User: The target is a polymerase nucleotidyl transferase domain-containing protein from Bacteroidales.

Target sequence: MKRPQIVEQIRKALAQVAPDAQAILYGSEARGEARPDSDIDLLILVDGNKLTVNEEDRIITPLYDIEIETGVQINARVLLKKIWENRPFQTPFIFNVMKEGIVL

Starting nanobody, numbered sequentially: QVQLQESGGGLVQPGGSLRLSCAASGSISSLLRMGWYRQDPGKGRELVALIARSGGATYAGSVKGRFTISRDNAKNTVYLEMSSLKPEDTAVYYCNAIRRTEDGGLEEFWGQGTQVTVSS

This is the structural model for those sequences.
């Protein structure tokens, strides 16, 4: 990690709004290749059988405050954990998260 | 593909107001967040405001209290109401949108920009 203080802000924000979620850092920050202006890429896995727009946004909007404060874009995707775990095929996205991802 | 079209820019006096619009079209069913950025000559592009699909909004400190972002999901249009405009608000304003992709990732789109000039 090149920017561990920003990643810690993300961890703290997610702990408040989604304490049971599993957050996975991927992309350049996870590979240790991030530049100061690189995006931070997150996959956020939540328990349950349904994920509404309101629930997804409740998780994501505290991250917008971090983007504003740091000037670093945070690309967060929220998925149901059961959907992530039951995928029968790998896409390039899935392969990269599985290969390089860091559980926060 | 998603296309973003900004409108509403122009020349305005200090203390004035403008309303920017950004209409999204194309493959818009999975749009997630939208936002406004601006680029001042000699600076990088800076984040102005973000809005979630549910309406949750966040603002840069330099515009908080003067700018309001809003969103009409039925029209897939985002607005930026700018008031108490200052010369330092002069910039090209860019609309931004992020959508979910079917593979689990994200895709980002930008408009062409609309010029806002605040000058006497």
């Amino acid at each position: 990690m090149k920017r561990p203080q920003i990643v810690e802000q993300i961890r703290k924000a997610l702990a408040q709004v989604a304490p049971d979620a599993q957050a996975i850092l991927y992309g350049s920050e996870a590979r240790g290749e991030a530049r100061p202006d690189s995006d931070i890429d997150l996959l956020i896995l939540v328990d349950g059988n349904k994920l509404t727009v309101n629930e997804e946004d409740r998780i994501i909007t505290p991250l917008y405050d971090i983007e504003i404060e740091t000037g670093v874009q945070i690309n967060a995707r929220v998925l149901l954990k059961k959907i992530w775990e039951n995928r029968p095929f790998q896409t390039p996205f899935i392969f990269n998260v599985m290969k390089e991802g860091i559980v926060l | 593909q998603v296309q973003l079209q900004e409108s509403g820019g122009g020349l305005v006096q200090p203390g004035g107001s403008l309303r920017l619009s950004c209409a999204a079209s194309g493959s818009i069913s999975s749009l997630l967040r939208m936002g406004w950025y601006r680029q001042d000559p000699g600076k990088g592009r800076e984040l102005v405001a973000l809005i979630a699909r549910s309406g949750g909004a966040t603002y840069a400190g330099s515009v908080k209290g003067r700018f309001t972002i809003s969103r009409d999901n039925a029209k897939n249009t985002v607005y930026l109401e700018m008031s108490s405009l200052k010369p330092e608000d002069t910039a090209v304003y860019y609309c931004n949108a992020i959508r979910r992709t079917e593979d689990g990732g994200l895709e980002e789109f930008w408009g062409q920009g609309t010029q806002v000039t605040v000058s006497s």

Expert: All structures and binding changes discussed here are a computational model's predictions, not experimental observations.

User: What does D103Y/G105Y do? In the binder's CDR3, D103 rests against target T91, and the G105 backbone hydrogen-bonds to target R77.

Expert: Predicted binding is greatly reduced. The model cannot place the variant reliably, so its contacts are unknown. Two large rings may crowd this loop, or it may need glycine's flexibility.

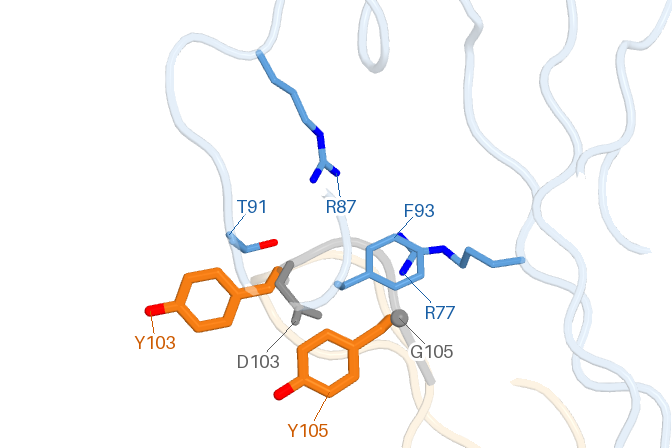
D103Y/G105Y overlaid on the earlier pose near R77, T91 and F93, with old side chains gray, new ones orange and target residues blue. Dashes in these pictures mark polar contacts in a single prediction; some don't hold up in repeat predictions, and the text doesn't count them.

User: What about R33T/E108R? R33, in CDR1, lies against target Y64 and forms a salt bridge with E67. E108, in CDR3, hydrogen-bonds to target Q73, near the like-charged D39.

Expert: This ranks far worse, and no dependable pose emerges. Threonine cannot make the salt bridge, a plausible cost, but the charge reversal at 108 could also matter.

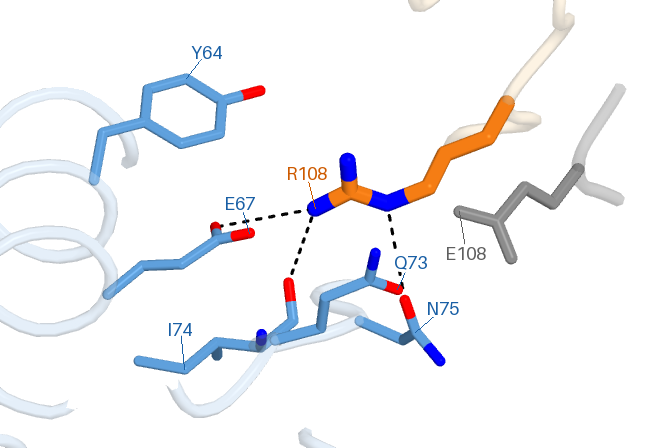
E108R with target Y64, E67, Q73, I74 and N75.

User: And R33H/T101Y? Besides changing R33, it replaces a CDR3 threonine that only grazes target R77.

Expert: Computed binding goes down sharply, leaving the pose uncertain. Histidine is shorter than arginine and mostly neutral, so it probably substitutes poorly beside target E67. The tyrosine's share is unknown.

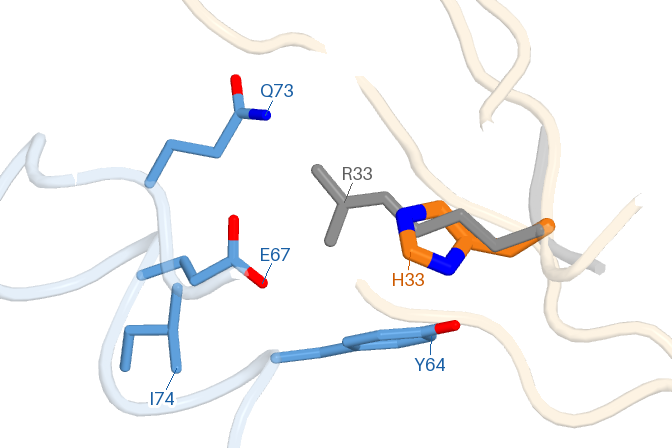
R33H overlaid on the earlier pose, near target Y64, E67 and Q73.

User: How does D103T/L106W fare? D103 touches target T91, while L106, also in CDR3, lies along target N75, A76 and R77.

Expert: It ranks worse. T103 just brushes target P92 and F93. W106 keeps N75 and A76 and hydrogen-bonds to target D41, but binder G104 and G105 lose their backbone bonds to R77. The bulky indole may displace the loop.

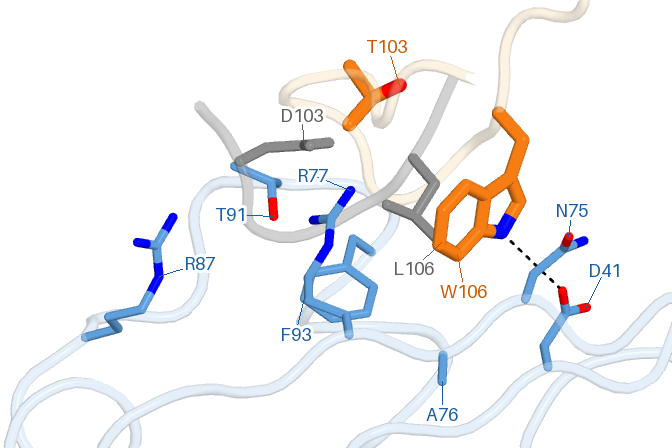
D103T/L106W with target D41, N75, A76, R77 and T91.

User: What happens with R33F/G105S? These residues supply the salt bridge to target E67 and a backbone bond to target R77.

Expert: Predicted binding falls steeply, with no trustworthy pose. Every variant replacing R33 so far has done this, suggesting that its charge and reach matter, although each carries a second replacement.

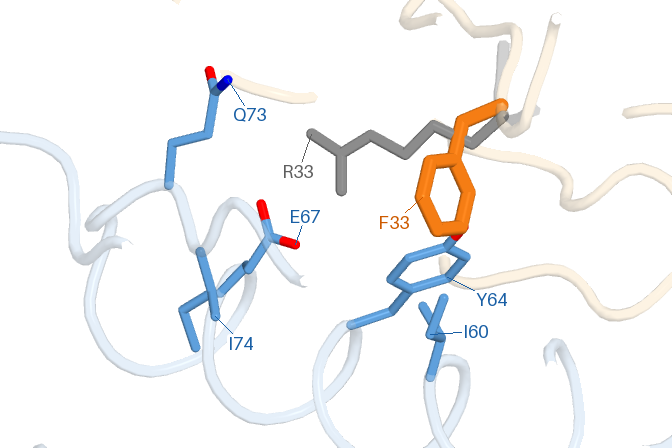
R33F overlaid on the earlier pose, near target I60, Y64 and E67.

User: Next is A52T/L106F. A52, in CDR2, sits against target D57 and Y64, and L106 against target N75 through R77.

Expert: Predicted binding is improved, making this the current lead. T52 keeps both partners, F106 covers N75 and A76, and binder R53 gains a salt bridge to D57. Binder D103 leaves target T91, and E108 no longer sits close to target D39. Slightly larger side chains may fit more snugly, but neither can be credited alone.

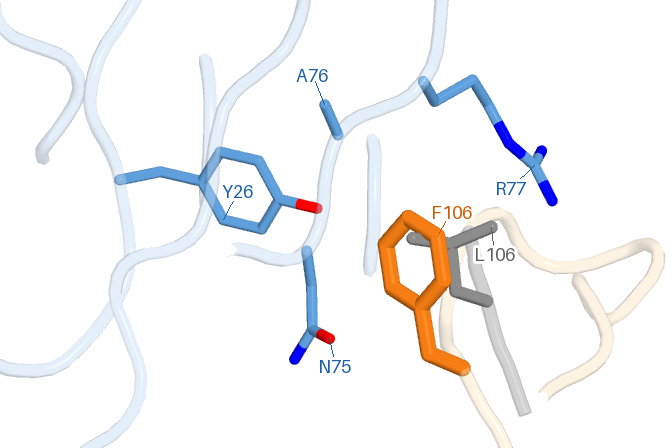
L106F with target Y26, N75, A76 and R77.

User: What does T52N/R53K do to that lead? T52 contacts target D57 and Y64. R53 touches target V53, forms salt bridges with E56 and D57, and bonds to D57 through its backbone.

Expert: It ranks much worse. N52 keeps D57 and hydrogen-bonds to target T61 but leaves Y64, while K53 retains only V53. Despite its charge, lysine may not reproduce the way arginine's broad guanidinium group engages this acidic helix.

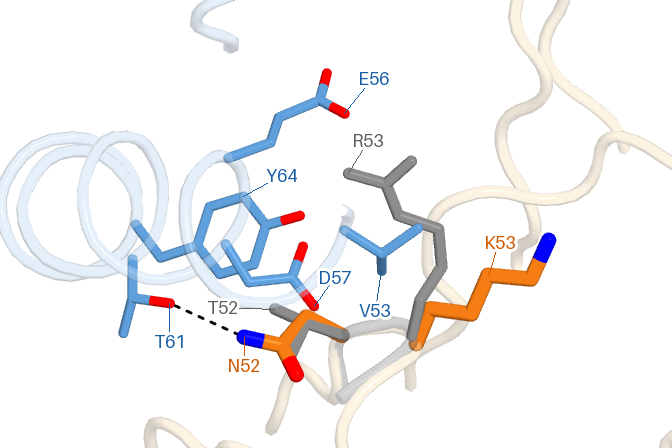
T52N/R53K with target V53, E56, D57, T61 and Y64.

User: And S54T/G104N? S54, in CDR2, holds target D57 through backbone and side-chain hydrogen bonds. G104, in CDR3, skims target Y26, R77 and F93.

Expert: Predicted binding is essentially unchanged, so the current lead stays. T54 preserves the hydroxyl and both bonds, adding contact with target V53 and N54. N104 bonds to R77 and touches F93, but binder E108 loses its bond to target Q73, perhaps offsetting the gains.

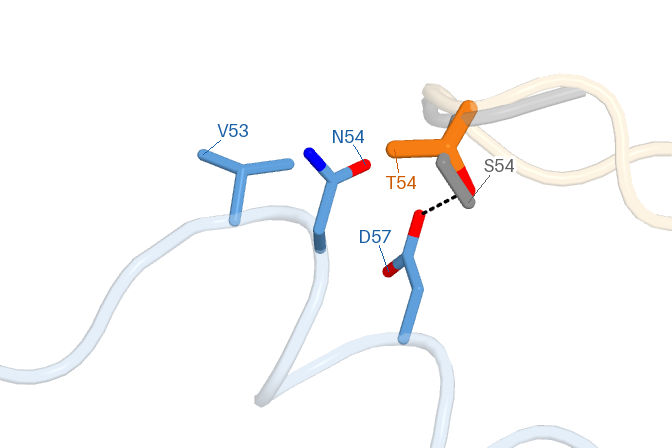
S54T with target V53, N54 and D57.

User: How about F106L/E108Q? F106 lies on target N75 and A76, and E108 hydrogen-bonds to target Q73.

Expert: Computed binding goes down. L106 regains target R77, Q108 keeps Q73, and framework Y37 bonds to target E67. However, binder R53 loses its salt bridge to target D57, and binder T58 leaves target D65. This fits a preference for phenylalanine at 106, though removing the charge at 108 may contribute.

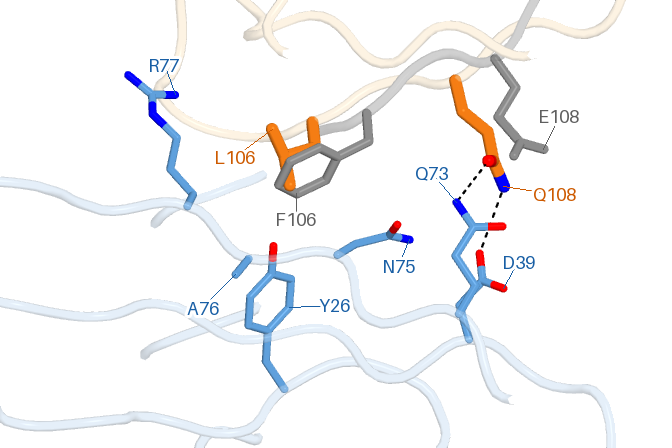
F106L/E108Q with target D39, Q73, N75, A76 and R77.

User: What about E102S alone? This CDR3 glutamate has no lasting contact with the target.

Expert: The ranking is about the same. Serine makes no steady contact either, so the side chain seems to matter little here.

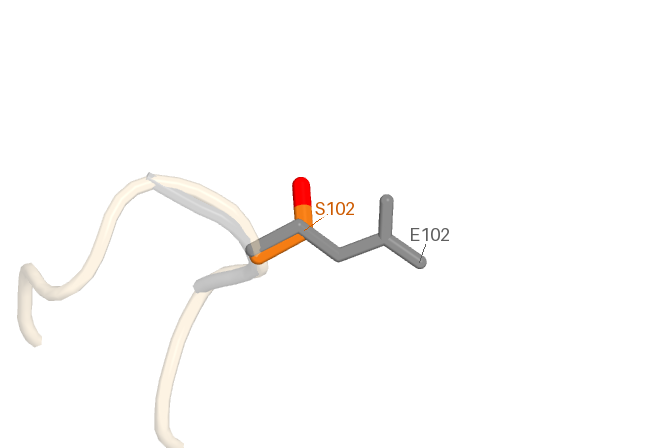
E102S, with no target residue near enough to draw.

User: And G104W, at the glycine that lightly touches target Y26, R77 and F93?

Expert: Predicted binding holds level, and the replacement is not kept. Tryptophan reaches a largely hydrophobic patch of target L79, W84, R87, F93 and I94, while binder E108 loses its bond to target Q73. More contact surface does not necessarily help, possibly because the loop must shift to reach it.

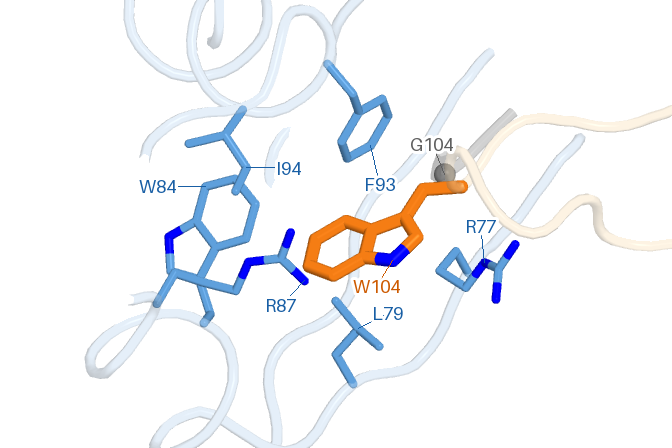
G104W with target L79, W84, R87, F93 and I94.

User: What follows from T52Y/E108D? T52 rests against target D57 and Y64, and E108 bonds to target Q73.

Expert: Computed binding drops heavily, and the model settles on no reliable arrangement. Tyrosine may be too large against the helix, and aspartate may be too short to reach Q73.

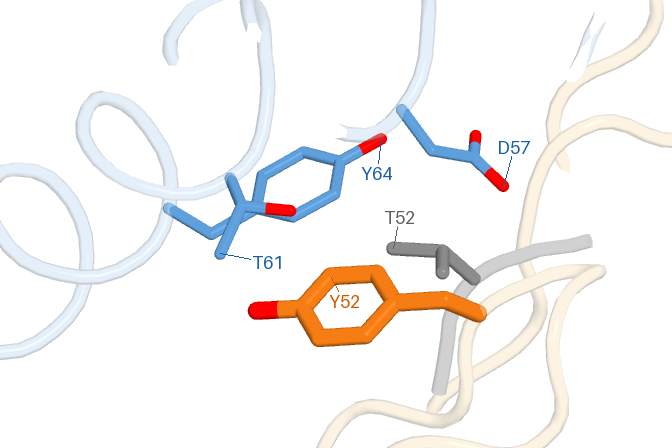
T52Y with target D57, T61 and Y64.

User: What does I98R do? This CDR3 isoleucine makes only glancing contact with target Q73 and N75.

Expert: It ranks better and becomes the current lead. R98 forms a salt bridge with target E67 and hydrogen-bonds to the target's I74 backbone. Further along CDR3, R100, E102 and D103 gain bonds involving backbone atoms, to target A76, F93 and N96 respectively, although F106 leaves A76. The long, positive side chain probably links the target's helix and strand while settling the loop.

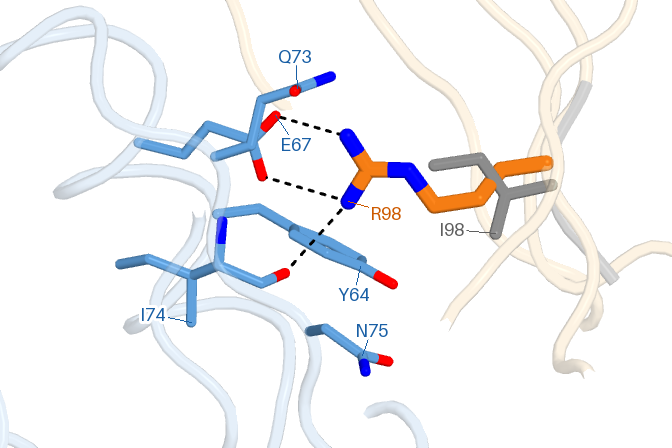
I98R with target Y64, E67, Q73, I74 and N75.

User: And L50F/G104S? L50, in CDR2, lies against target Y64. In the current lead, the G104 backbone bonds to target Y26 and N75.

Expert: Predicted binding is much reduced. F50 has no steady contact, and S104 bonds to target R77 instead. Framework L47 leaves target E67, and the loop's bonds to target F93 and N96 disappear. The ring may fit poorly beside Y64, or the loop may now depend on glycine.

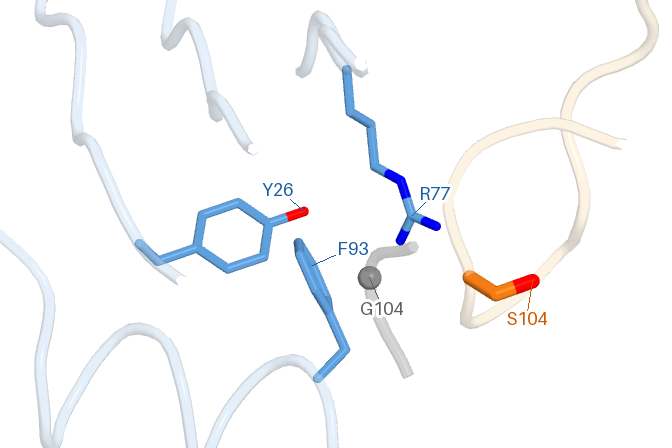
G104S with target Y26, R77 and F93.

User: How about L32I/G56L? Neither binder residue, in CDR1 and CDR2 respectively, touches the target consistently.

Expert: Computed binding goes up, and both replacements enter the current lead. I32 just grazes target Y64, while L56 settles against target D57 and T61. Leucine covering unused helix surface is the likelier explanation, but no variant separates the two.

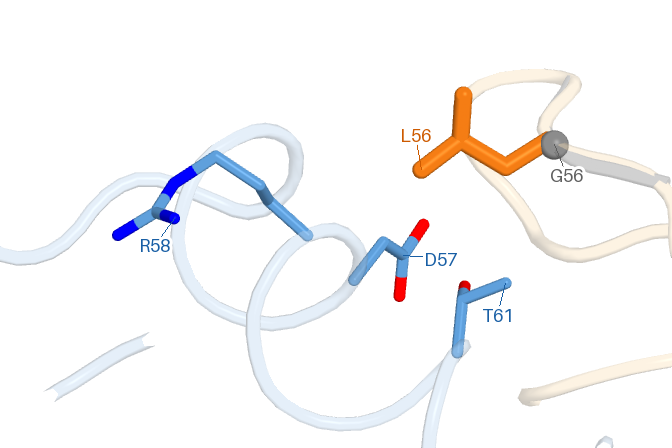
G56L with target D57, R58 and T61.

User: What about T58W/F106L? T58, in CDR2, contacts target D65 and I68, and F106 now lies on target D39, Q73 and N75.

Expert: This ranks far worse. W58 adds target Y64, but binder R33 and T52 both lose it, and L47 leaves target E67. L106 no longer reaches Q73. A few new contacts form elsewhere, yet the tryptophan may be prying established ones off the helix.

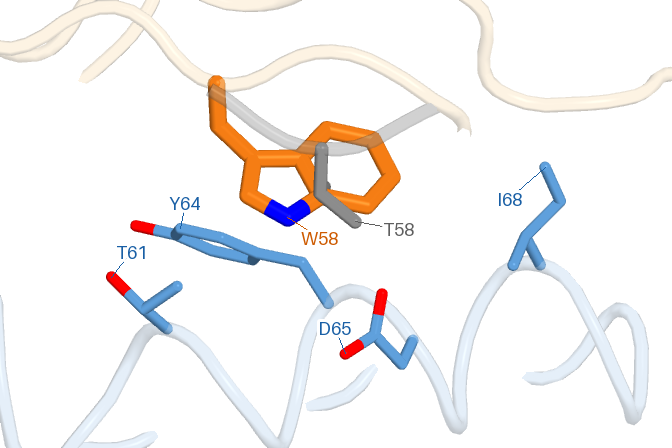
T58W with target T61, Y64, D65 and I68.

User: And L56I/F106W? L56 touches target D57 and T61, and F106 touches target D39, Q73 and N75.

Expert: Predicted binding is reduced. Both new residues keep those partners, and binder R100 gains a bond to N75. However, R98 loses its bond to target I74, and T101 and G105 lose theirs to target R77. Both variants with W106 lose R77 bonds, which suggests that it is too large.

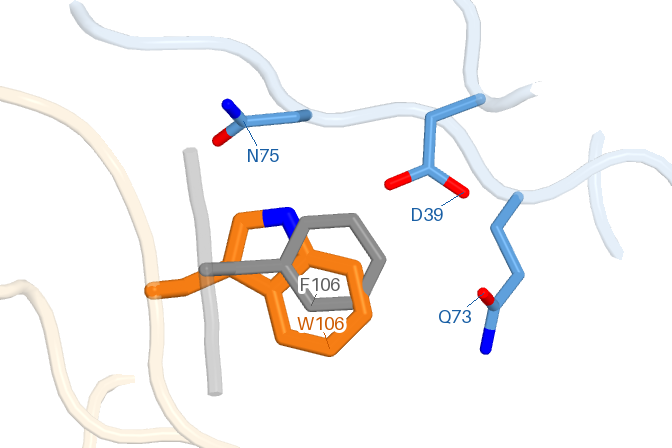
F106W with target D39, Q73 and N75.

User: What does Y59K/G104R do? Y59, in CDR2, brushes target I68, and the G104 backbone bonds to target Y26 and N75.

Expert: Computed binding goes down. K59 still only brushes I68, R104 makes no steady contact, and L47 leaves target E67. Losing glycine's backbone bonds is a plausible cause, though Y59K may contribute.

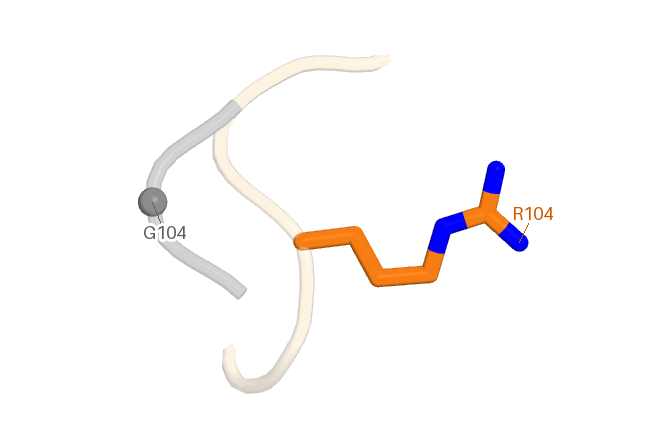
G104R with the earlier binder overlaid on the new pose and no target residue near enough to draw.

User: Which design is best overall, and what does this target want?

Expert: The best carries L32I/A52T/G56L/I98R/L106F. It ranks far better than the start and has a confidently predicted interface.

Its sequence is: QVQLQESGGGLVQPGGSLRLSCAASGSISSLIRMGWYRQDPGKGRELVALITRSGLATYAGSVKGRFTISRDNAKNTVYLEMSSLKPEDTAVYYCNARRRTEDGGFEEFWGQGTQVTVSS

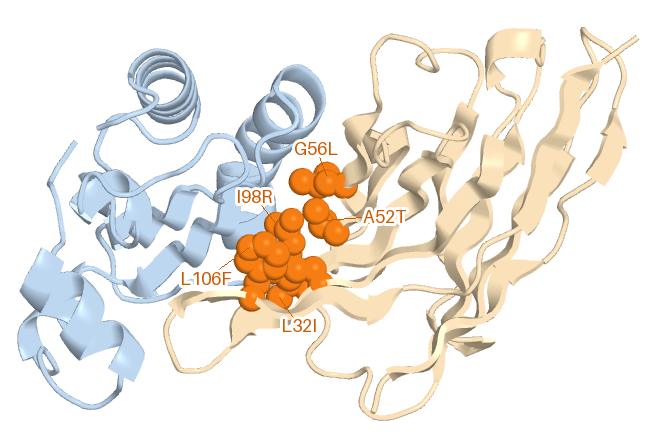
The whole final complex, with the target pale blue, the binder pale orange and side chains differing from the start as orange spheres.

The predictions favor arginines facing the target's acidic helix: binder R33 and R98 at E67, and binder R53 and R100 at E56. Only R98's benefit is shown by a single replacement. Along that helix, they favor modest side chains: binder L47, L50, L56 and T58 covering target T61, Y64 and I68, with the small hydroxyl residues T52 and S54 bonding to target D57.

Against the target's N75 to R77 strand, they favor a CDR3 that keeps its backbone hydrogen bonds, with glycines at 104 and 105, phenylalanine at 106 and E108 reaching target Q73. Position 104 tolerates larger residues before R98 arrives, but variants changing it afterward rank worse.

They disfavor replacing R33 or R53, aromatic rings at binder positions 50, 52 and 58, and tryptophan at 106, although all these warnings come from paired replacements. Extra contacts appear to help only when the existing network largely survives.